The target is the PTS IIA-like nitrogen-regulatory protein PtsN from Gammaproteobacteria.

Target sequence: MKLQDILTEDCTSCAVPLSSKKKILEQICSIATSHIPEHSTFELLQSLLAREKMGSTGIGNGIAIPHGRLTGTNQVVAVLMTTEQPVAFDAIDNRAVDIFVALFVPEDCCKDHLSTLQSIAKLLSNKQINKKIRKCTSNHELYELINQAE

Starting minibinder sequence: SAEEERNLAELESRYDFVLEQIKKVEAEGGDDAKERAKFWKNVFIMLFSDIIIYLPGPERVLSRIDEYAEKIKKHIESQ

Modelled complex:
């Protein structure tokens, strides 16, 4: 599954002025919660933290793909967020992160979510796309960029 | 076990994919080729953490993960 197949504009948040890992994860959950009525914002946060404890989802070059598994859901929800300034996120390359693609996946879709993570990583491996993402100044512009990135 | 063999096959598939991306980056070249290749190594590290969640008895899969991670590292360093 590709990011553009999952992402909605109301889950796209451009150039947010957040400066800590905790606040970023909390805001991601706050954005996602209207799409995941089965879970509280706290439960969403716990799912992201549980995965993060197993190994960093900051994959380098200012990019993180925080993700978590949820019981009792049947669809994947994505949140795309960029920050005004890079934020310490315990990334594998020890660099601060300014591009976040968060993913909430049904617990029973294990194989499919690895393919989705792989697809997102491939998209974000493209330096020209990352440059365009960082230049976006509105949620709509950022959403349209991803929707057309095919 | 059958589940362990499925997880080893999934790990190998993700290793092959990552190595293919690294080779593509190296063929494209450029001053940042090693940095772009290291991005893919980090992707592999993230993906293996997700794979181990599904294991009964993870020691063999963890050993294979370490082996693949070392192979990727040595490949990048040799370029």
């Amino acid at each position: 599954m590709k990011l553009q197949d999952i992402l909605t504009e109301d889950c796209t948040s451009c150039a947010v002025p957040l400066s800590s890992k905790k606040k970023i994860l909390e805001q991601i959950c706050s954005i996602a919660t209207s799409h995941i009525p089965e879970h509280s914002t706290f439960e969403l946060l716990q799912s992201l933290l549980a995965r993060e404890k197993m190994g960093s989802t900051g994959i380098g070059n200012g990019i993180a793909i925080p993700h978590g598994r949820l019981t009792g859901t049947n669809q994947v929800v994505a949140v795309l967020m960029t920050t005004e300034q890079p934020v310490a996120f315990d990334a594998i390359d020890n660099r601060a992160v300014d591009i976040f693609v968060a993913l909430f996946v049904p617990e029973d879709c294990c194989k499919d979510h690895l393919s989705t993570l792989q697809s997102i990583a491939k998209l974000l491996s493209n330096k020209q796309i990352n440059k365009k993402i960082r230049k976006c100044t509105s949620n709509h512009e950022l959403y349209e960029l991803i929707n057309q990135a095919e | 076990s059958a589940e362990e063999e499925r997880n080893l096959a999934e790990l190998e598939s993700r290793y092959d994919f990552v190595l293919e991306q690294i080779k593509k980056v190296e063929a494209e070249g450029g001053d940042d080729a090693k940095e772009r290749a290291k991005f893919w190594k980090n992707v592999f590290i993230m993906l293996f953490s997700d794979i181990i969640i599904y294991l009964p008895g993870p020691e063999r899969v963890l050993s294979r993960i370490d082996e693949y991670a070392e192979k990727i590292k040595k490949h990048i360093e040799s370029q």

All structures and binding outcomes here are computed rather than measured, and reflect how a structure prediction model judges each interface.

## Mutant 1: Gln21Tyr and Asp32Tyr

What happens when tyrosines replace the binder's Gln21, in helix 1, and Asp32, in the following loop?

The mutant is predicted to bind far worse than the start, which remains the running best. Tyr21 rests against target Lys122, which Gln21 only grazes, but Tyr32 gives up the salt bridge to target Lys127. That charge pair may be worth more than the added packing, though the replacements are not tested separately.

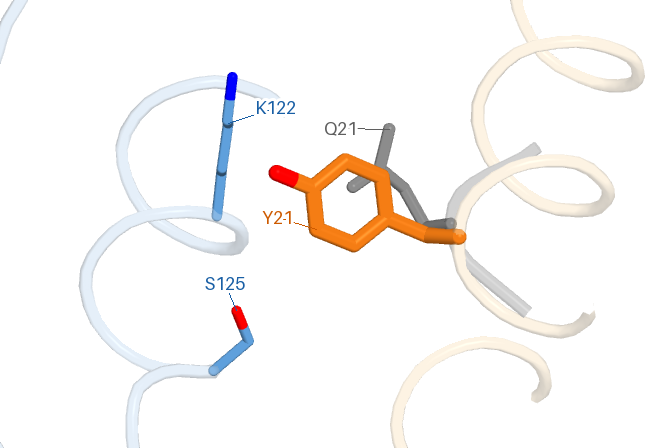
Gln21Tyr is shown with the old side chain in gray, the new one in orange, and target Lys122 and Ser125 in blue. Here and below, any dashes link polar atoms that lie close in one sampled model; the text counts only contacts that most of the models share.

## Mutant 2: Ile53Phe

How does the binder respond to an aromatic ring in helix 2, through Ile53Phe?

Predicted binding is about the same, so the replacement is not kept. Both side chains meet target Met54, but the ring trades target Arg69 for Ala50, plausibly an even exchange. Binder Arg14 also loses its hydrogen bond to target Ser115.

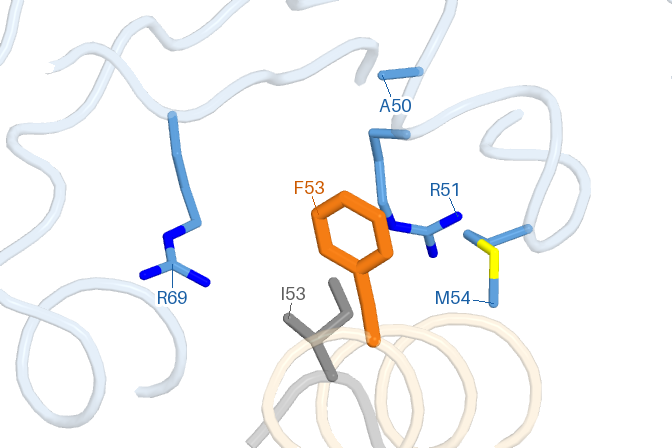
Ile53Phe appears with target Ala50, Arg51, Met54 and Arg69.

## Mutant 3: Val43Glu and Ile51Met

What follows from pairing Val43Glu with Ile51Met in helix 2?

This pair is predicted to bind far worse and is dropped. In the running best, Val43 sits against target Ala121 and Ile51 brushes target Leu114. The mutant cannot be placed reliably, so its contacts are unknown. Burying a charge against alanine is a possible cause.

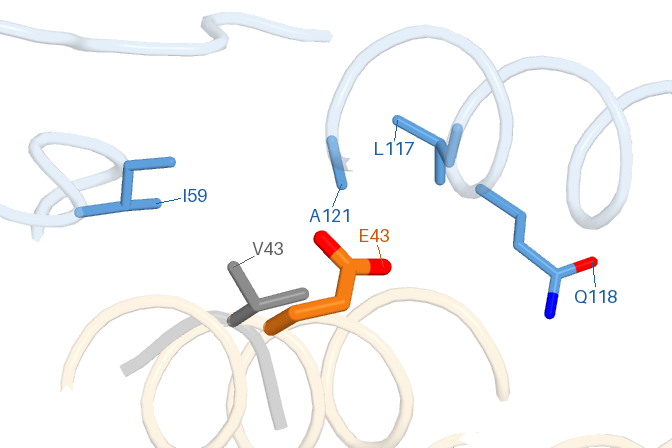
Val43Glu is drawn among target Ile59, Leu117, Gln118 and Ala121.

## Mutant 4: Glu10Leu and Trp40Leu

How do leucines fare in place of Glu10 in helix 1 and Trp40 in helix 2?

Binding is predicted to be far worse, and neither is kept. Originally Glu10 lies against target Lys111, while Trp40 covers target Ala121, Lys122 and Ser125. Leucine may be too small to replace that broad ring, but the mutant's placement is too uncertain to tell.

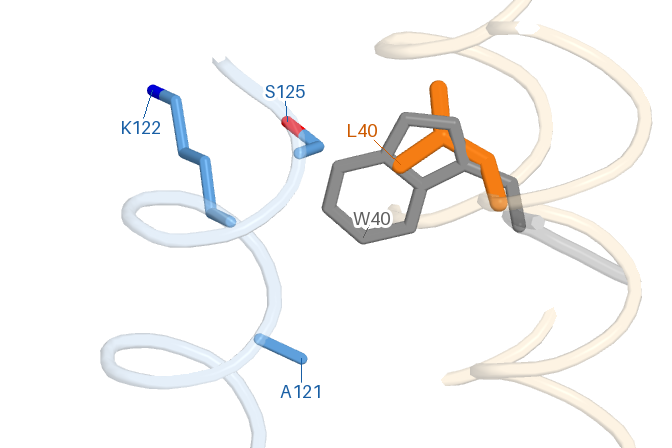
Trp40Leu is shown beside target Ala121, Lys122 and Ser125.

## Mutant 5: Val43Arg

What does Val43Arg do on its own?

It is predicted to bind far worse, so valine stays. No dependable bound arrangement emerges, but this time position 43 alone is responsible. The spot against target Ala121 probably suits a compact, nonpolar side chain, which also fits the Val43Glu result.

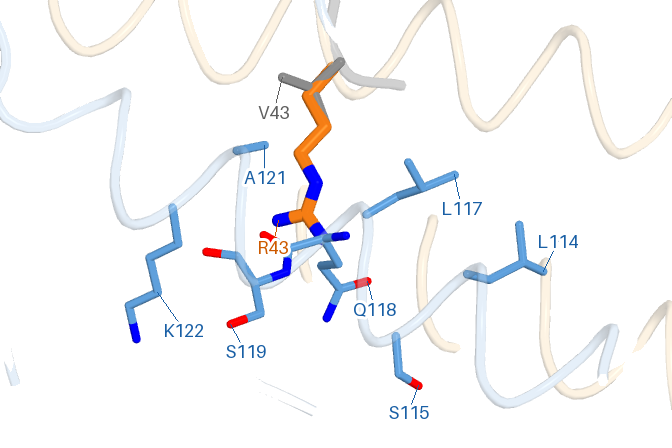
Val43Arg is laid onto the earlier design's pose, near target Leu117, Gln118, Ala121 and Lys122.

## Mutant 6: Leu47Ala and Ser49Glu

What comes of shortening one helix 2 side chain with Leu47Ala and charging another with Ser49Glu?

The mutant is predicted to bind far worse and is set aside. Glu49, unlike the loosely touching serine, forms a salt bridge with target Arg51 and meets target Gly55. However, Ala47 no longer reaches target Leu117, and binder Asp50 stops packing against target Arg51. Lost hydrophobic contact or competition for that arginine could outweigh the new bridge.

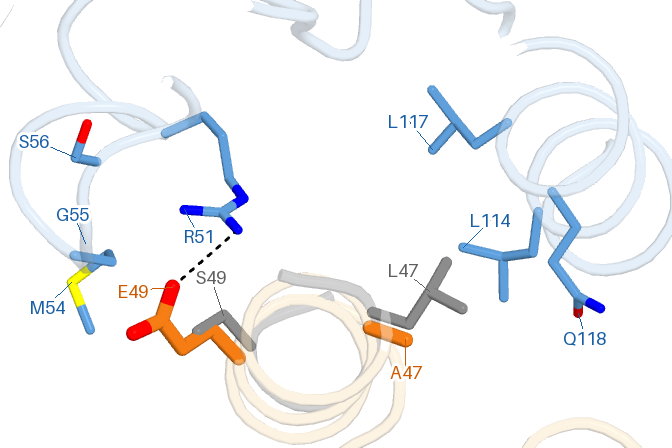
Ser49Glu and Leu47Ala appear with target Arg51, Gly55, Leu114 and Leu117.

## Mutant 7: Ile51Leu and Tyr54Phe

Do the conservative replacements Ile51Leu and Tyr54Phe, late in helix 2, make a difference?

Predicted binding hardly changes, and the start remains the running best. Removing the tyrosine hydroxyl costs the hydrogen bond to target Arg69, but the ring still lies against target Arg69, Cys110 and His113. Both new side chains pack against target Leu114, which may compensate.

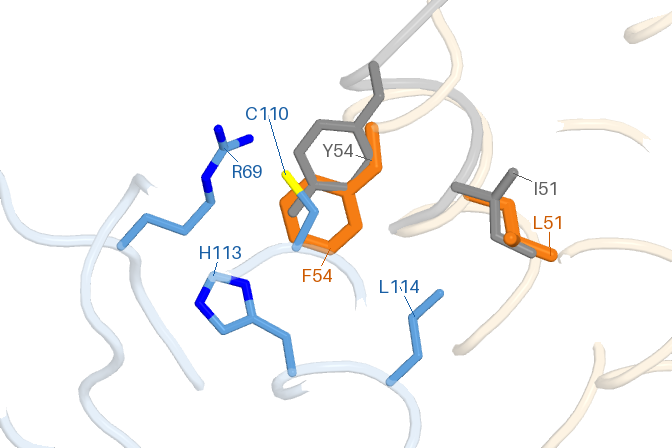
Tyr54Phe and Ile51Leu are drawn with target Arg69, Cys110, His113 and Leu114.

## Mutant 8: Ser49Asn and Ile53Phe

What happens when Ile53Phe comes with Ser49Asn, one helical turn away?

The pair is predicted to bind better and becomes the running best. Asn49, like serine, only skims target Arg51, Met54 and Gly55. Phe53 leaves target Arg69 to cover Ala50, Arg51 and Met54, while binder Tyr54 gains contact with target Arg51 and binder Arg36 with target Lys127.

Since Ile53Phe alone is neutral, Asn49 appears to matter, by itself or together with the ring. It may help the aromatic side chains settle around target Arg51.

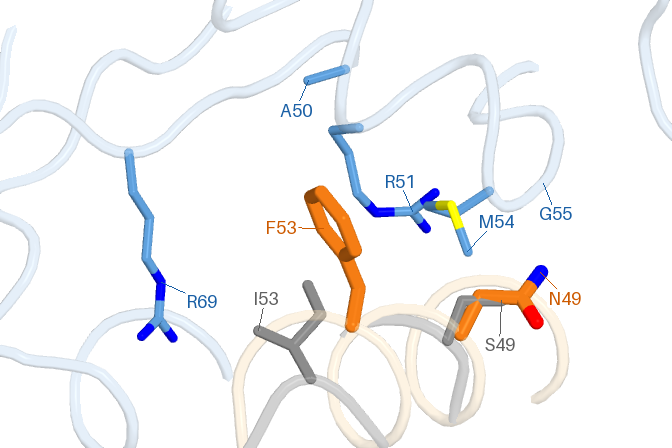
Ile53Phe and Ser49Asn are shown with target Ala50, Arg51, Met54, Gly55 and Arg69.

## Mutant 9: Gln21Leu and Leu55Ile

How does the running best take Gln21Leu together with Leu55Ile, in the loop after helix 2?

The result is predicted to bind worse and is not kept. Leu21 loses glutamine's light touch on target Lys122, and Ile55 loses leucine's packing against target Cys110. Isoleucine branches closer to the backbone and may fit less well, though either replacement could be responsible.

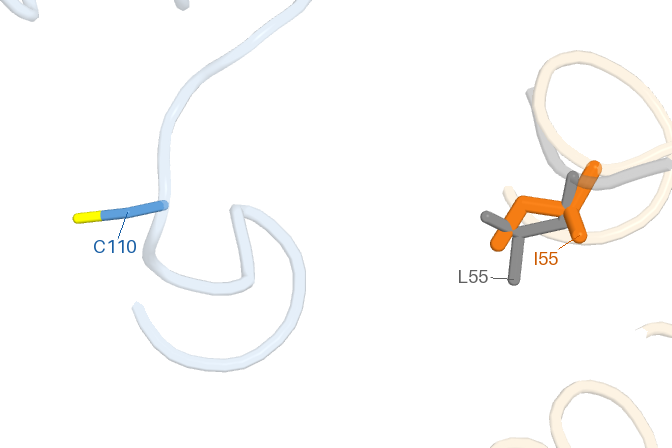
Leu55Ile appears beside target Cys110.

## Mutant 10: Gln21Leu and Asn49Asp

What if Gln21Leu is paired with Asn49Asp instead?

This mutant is predicted to bind far worse, leaving the running best unchanged. Leu21 again has no lasting contact, and binder Arg36 leaves target Lys127. The steeper drop than in mutant 9 suggests that a negative charge is unwelcome at position 49. Its contacts do not explain why, since Asp49 skims the same target residues as asparagine.

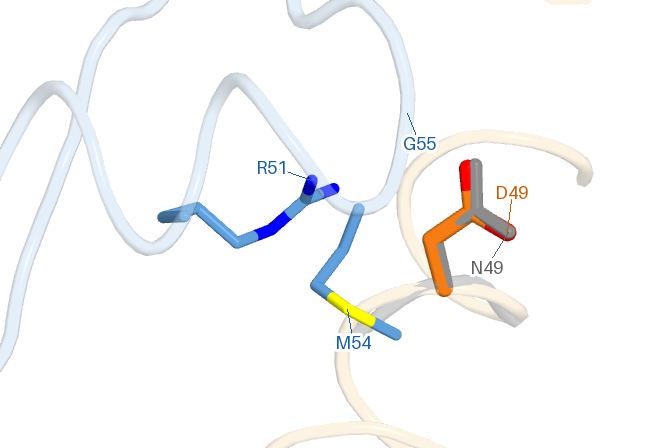
Asn49Asp is drawn with target Arg51, Met54 and Gly55.

## Mutant 11: Trp40Glu and Val43His

How do the polar replacements Trp40Glu and Val43His fare in helix 2?

Predicted binding is far worse, and both are dropped. Glu40 retains only a faint touch on target Ser125 from the patch that tryptophan covers. His43 reaches target Gln118 as well as Ala121, but binder Leu47 loses target Leu117. Reduced nonpolar coverage of this target helix is a likely cause, despite extra contacts from binder Phe39.

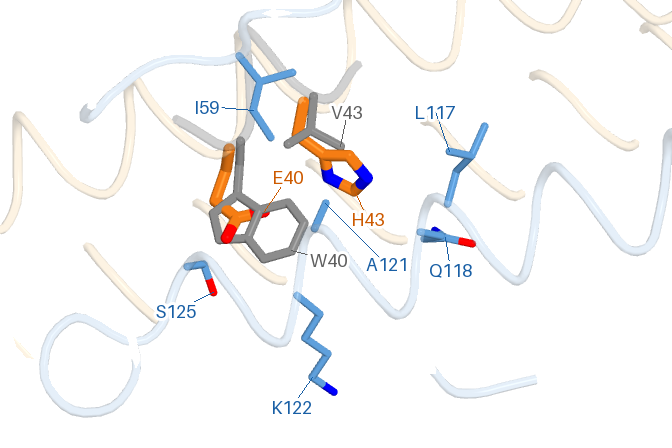
Val43His and Trp40Glu are shown with target Gln118, Ala121, Lys122 and Ser125.

## Mutant 12: Arg14Met

What is the effect of removing a helix 1 charge with Arg14Met?

The mutant is predicted to bind about as well as the running best, which keeps its arginine. Arg14 packs against target Leu114 and Gln118 and hydrogen bonds to the latter, whereas Met14 scarcely reaches Gln118. Those contacts therefore seem to add little overall.

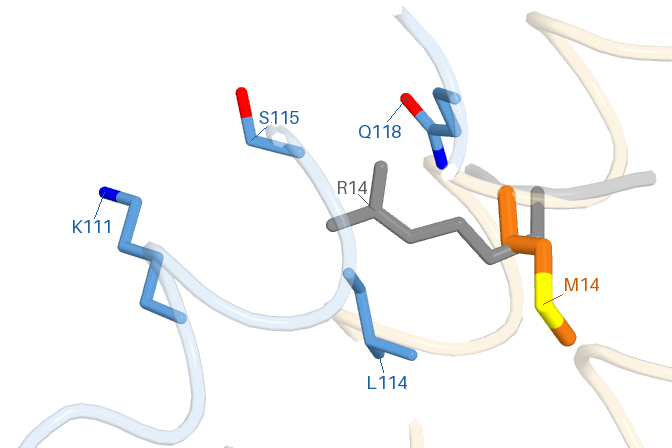
Arg14Met appears with target Lys111, Leu114, Ser115 and Gln118.

## Mutant 13: Trp40Lys and Leu47Tyr

What happens when helix 2 loses one ring through Trp40Lys and gains another through Leu47Tyr?

The combination is predicted to bind far worse and is discarded. Lys40 merely grazes target Ala121. Tyr47 keeps leucine's contacts with target Leu114 and Leu117 but trades Gln118 for His113, and binder Arg14 also lets go of target Gln118. The missing tryptophan is again a plausible cause, although tyrosine's bulk may contribute.

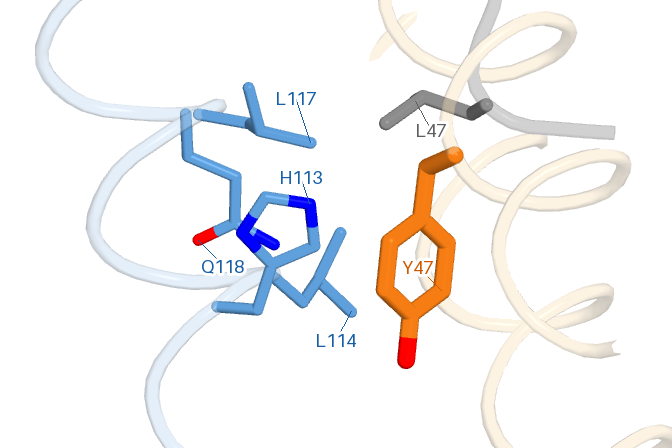
Leu47Tyr is drawn among target His113, Leu114, Leu117 and Gln118.

## Mutant 14: Trp40Thr and Leu47Ala

How do smaller residues at the same positions, Trp40Thr and Leu47Ala, compare?

Binding is predicted to be far worse than for the running best, so neither carries forward. Thr40 makes no stable contact, and Ala47 only brushes target Leu114 and Leu117. Binder Gln21 takes over from Arg14 in hydrogen bonding to target Gln118, apparently too little to offset the lost hydrophobic surface.

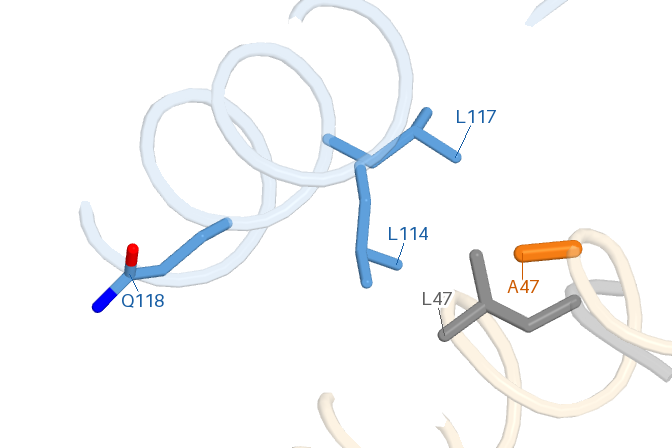
Leu47Ala is shown with target Leu114, Leu117 and Gln118.

## Mutant 15: Gly57Val

What does Gly57Val do in the loop after helix 2?

It is predicted to bind better and joins Asn49 and Phe53 in the running best. Neither glycine nor valine holds any steady contact with the target. Binder Phe17 gains target Lys122, while binder Glu10 loses target Leu114 and binder Arg14 loses target Gln118. These shifts do not explain the gain; valine might act by restricting the loop's flexibility.

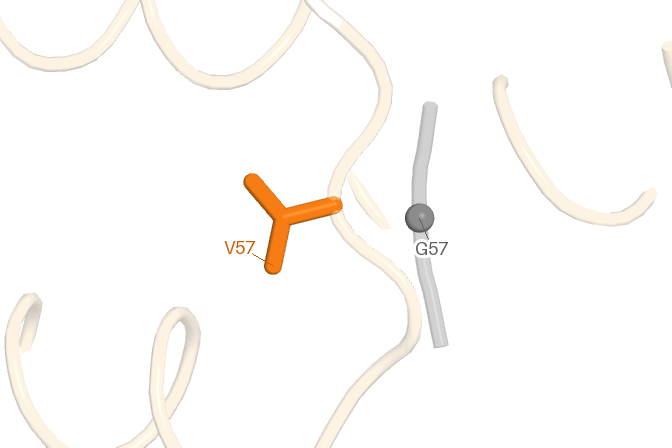
Gly57Val is shown with no target residue near enough to draw.

## Mutant 16: Asp50Ser and Tyr54Lys

What results from Asp50Ser and Tyr54Lys, on successive turns of helix 2?

The mutant is predicted to bind far worse and is not retained. Ser50 loses aspartate's salt bridge to target Arg51 and hydrogen bond to target His67. The binder shifts, and Lys54 meets target Gln118, away from the target Arg51 and Arg69 that tyrosine lies against. Removing an acid and adding a base probably suits this arginine-bearing patch poorly.

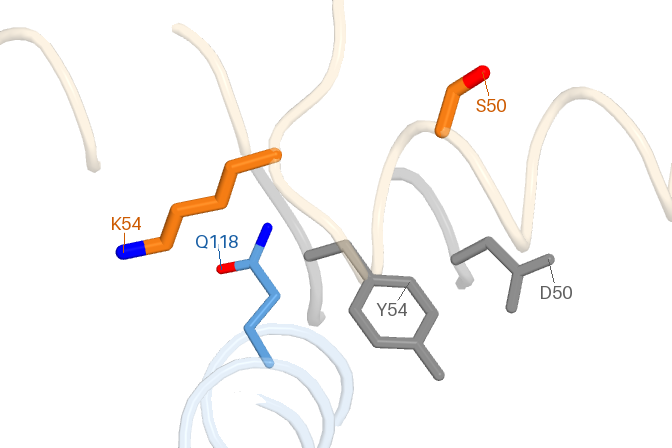
Tyr54Lys and Asp50Ser appear with target Gln118, with the old binder laid onto the new pose.

## Mutant 17: Glu35Met and Pro58Ser

How does the binder fare with Glu35Met, early in helix 2, and Pro58Ser, in the loop beyond it?

This pair is predicted to bind better and becomes the running best. Met35 gives up the salt bridge to target Arg95, only skimming that residue and target Asn61. Position 58 has no lasting target contact before or after. Meanwhile, binder Glu10 regains target Leu114, and binder Arg14 regains hydrogen bonds to target Ser115 and Gln118. The benefit may be indirect and cannot be assigned to either replacement.

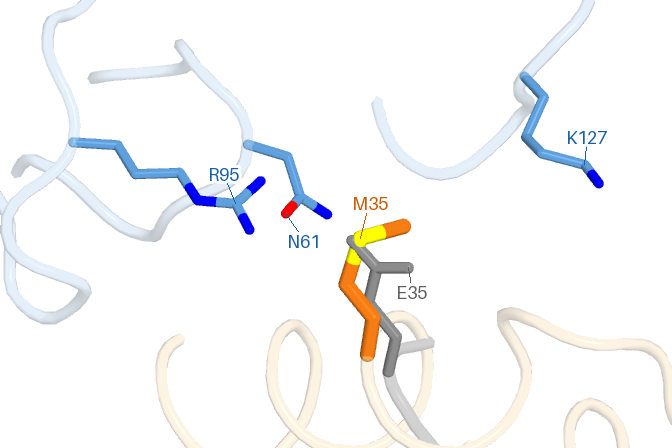
Glu35Met is drawn with target Asn61, Arg95 and Lys127.

## The overall best design

Mutant 17 is the overall best and is predicted to bind far better than the start. It carries Glu35Met, Ser49Asn, Ile53Phe, Gly57Val and Pro58Ser.

Final sequence: SAEEERNLAELESRYDFVLEQIKKVEAEGGDDAKMRAKFWKNVFIMLFNDIIFYLPVSERVLSRIDEYAEKIKKHIESQ

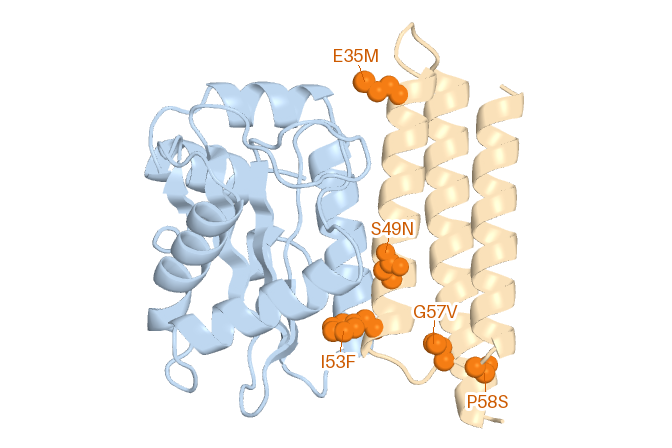
The whole final complex shows the target in pale blue and the binder in pale orange, with side chains that differ from the start as orange spheres.

## What PtsN wants from a binder

The predictions favor an interface carried by binder helix 2. Against the target helix spanning Leu114 to Ser125, they favor a broad aromatic at position 40, a compact nonpolar residue at 43 and leucine at 47, although only position 43 is tested alone. Binder Phe39, Ile45 and Met46 add nonpolar contact around target Ile59 and Ile92, and binder Asn42 hydrogen bonds to the Ile59 backbone, but none of these is varied.

Around target Arg51, His67 and Arg69, the favored binder has aspartate at 50, neutral asparagine at 49 paired with phenylalanine at 53, and an aromatic ring at 54. Away from the core, Val57 and the pairing of Met35 with Ser58 are favored despite little direct contact.

The predictions argue against charge at position 43 and, from paired replacements, against an acid at 49, smaller side chains at 40 or 47, and losing Asp50 and the ring at 54 together. Salt bridges need judging individually: those from binder Asp50 and possibly Asp32 look worth keeping, while the one from binder Glu35 can be given up.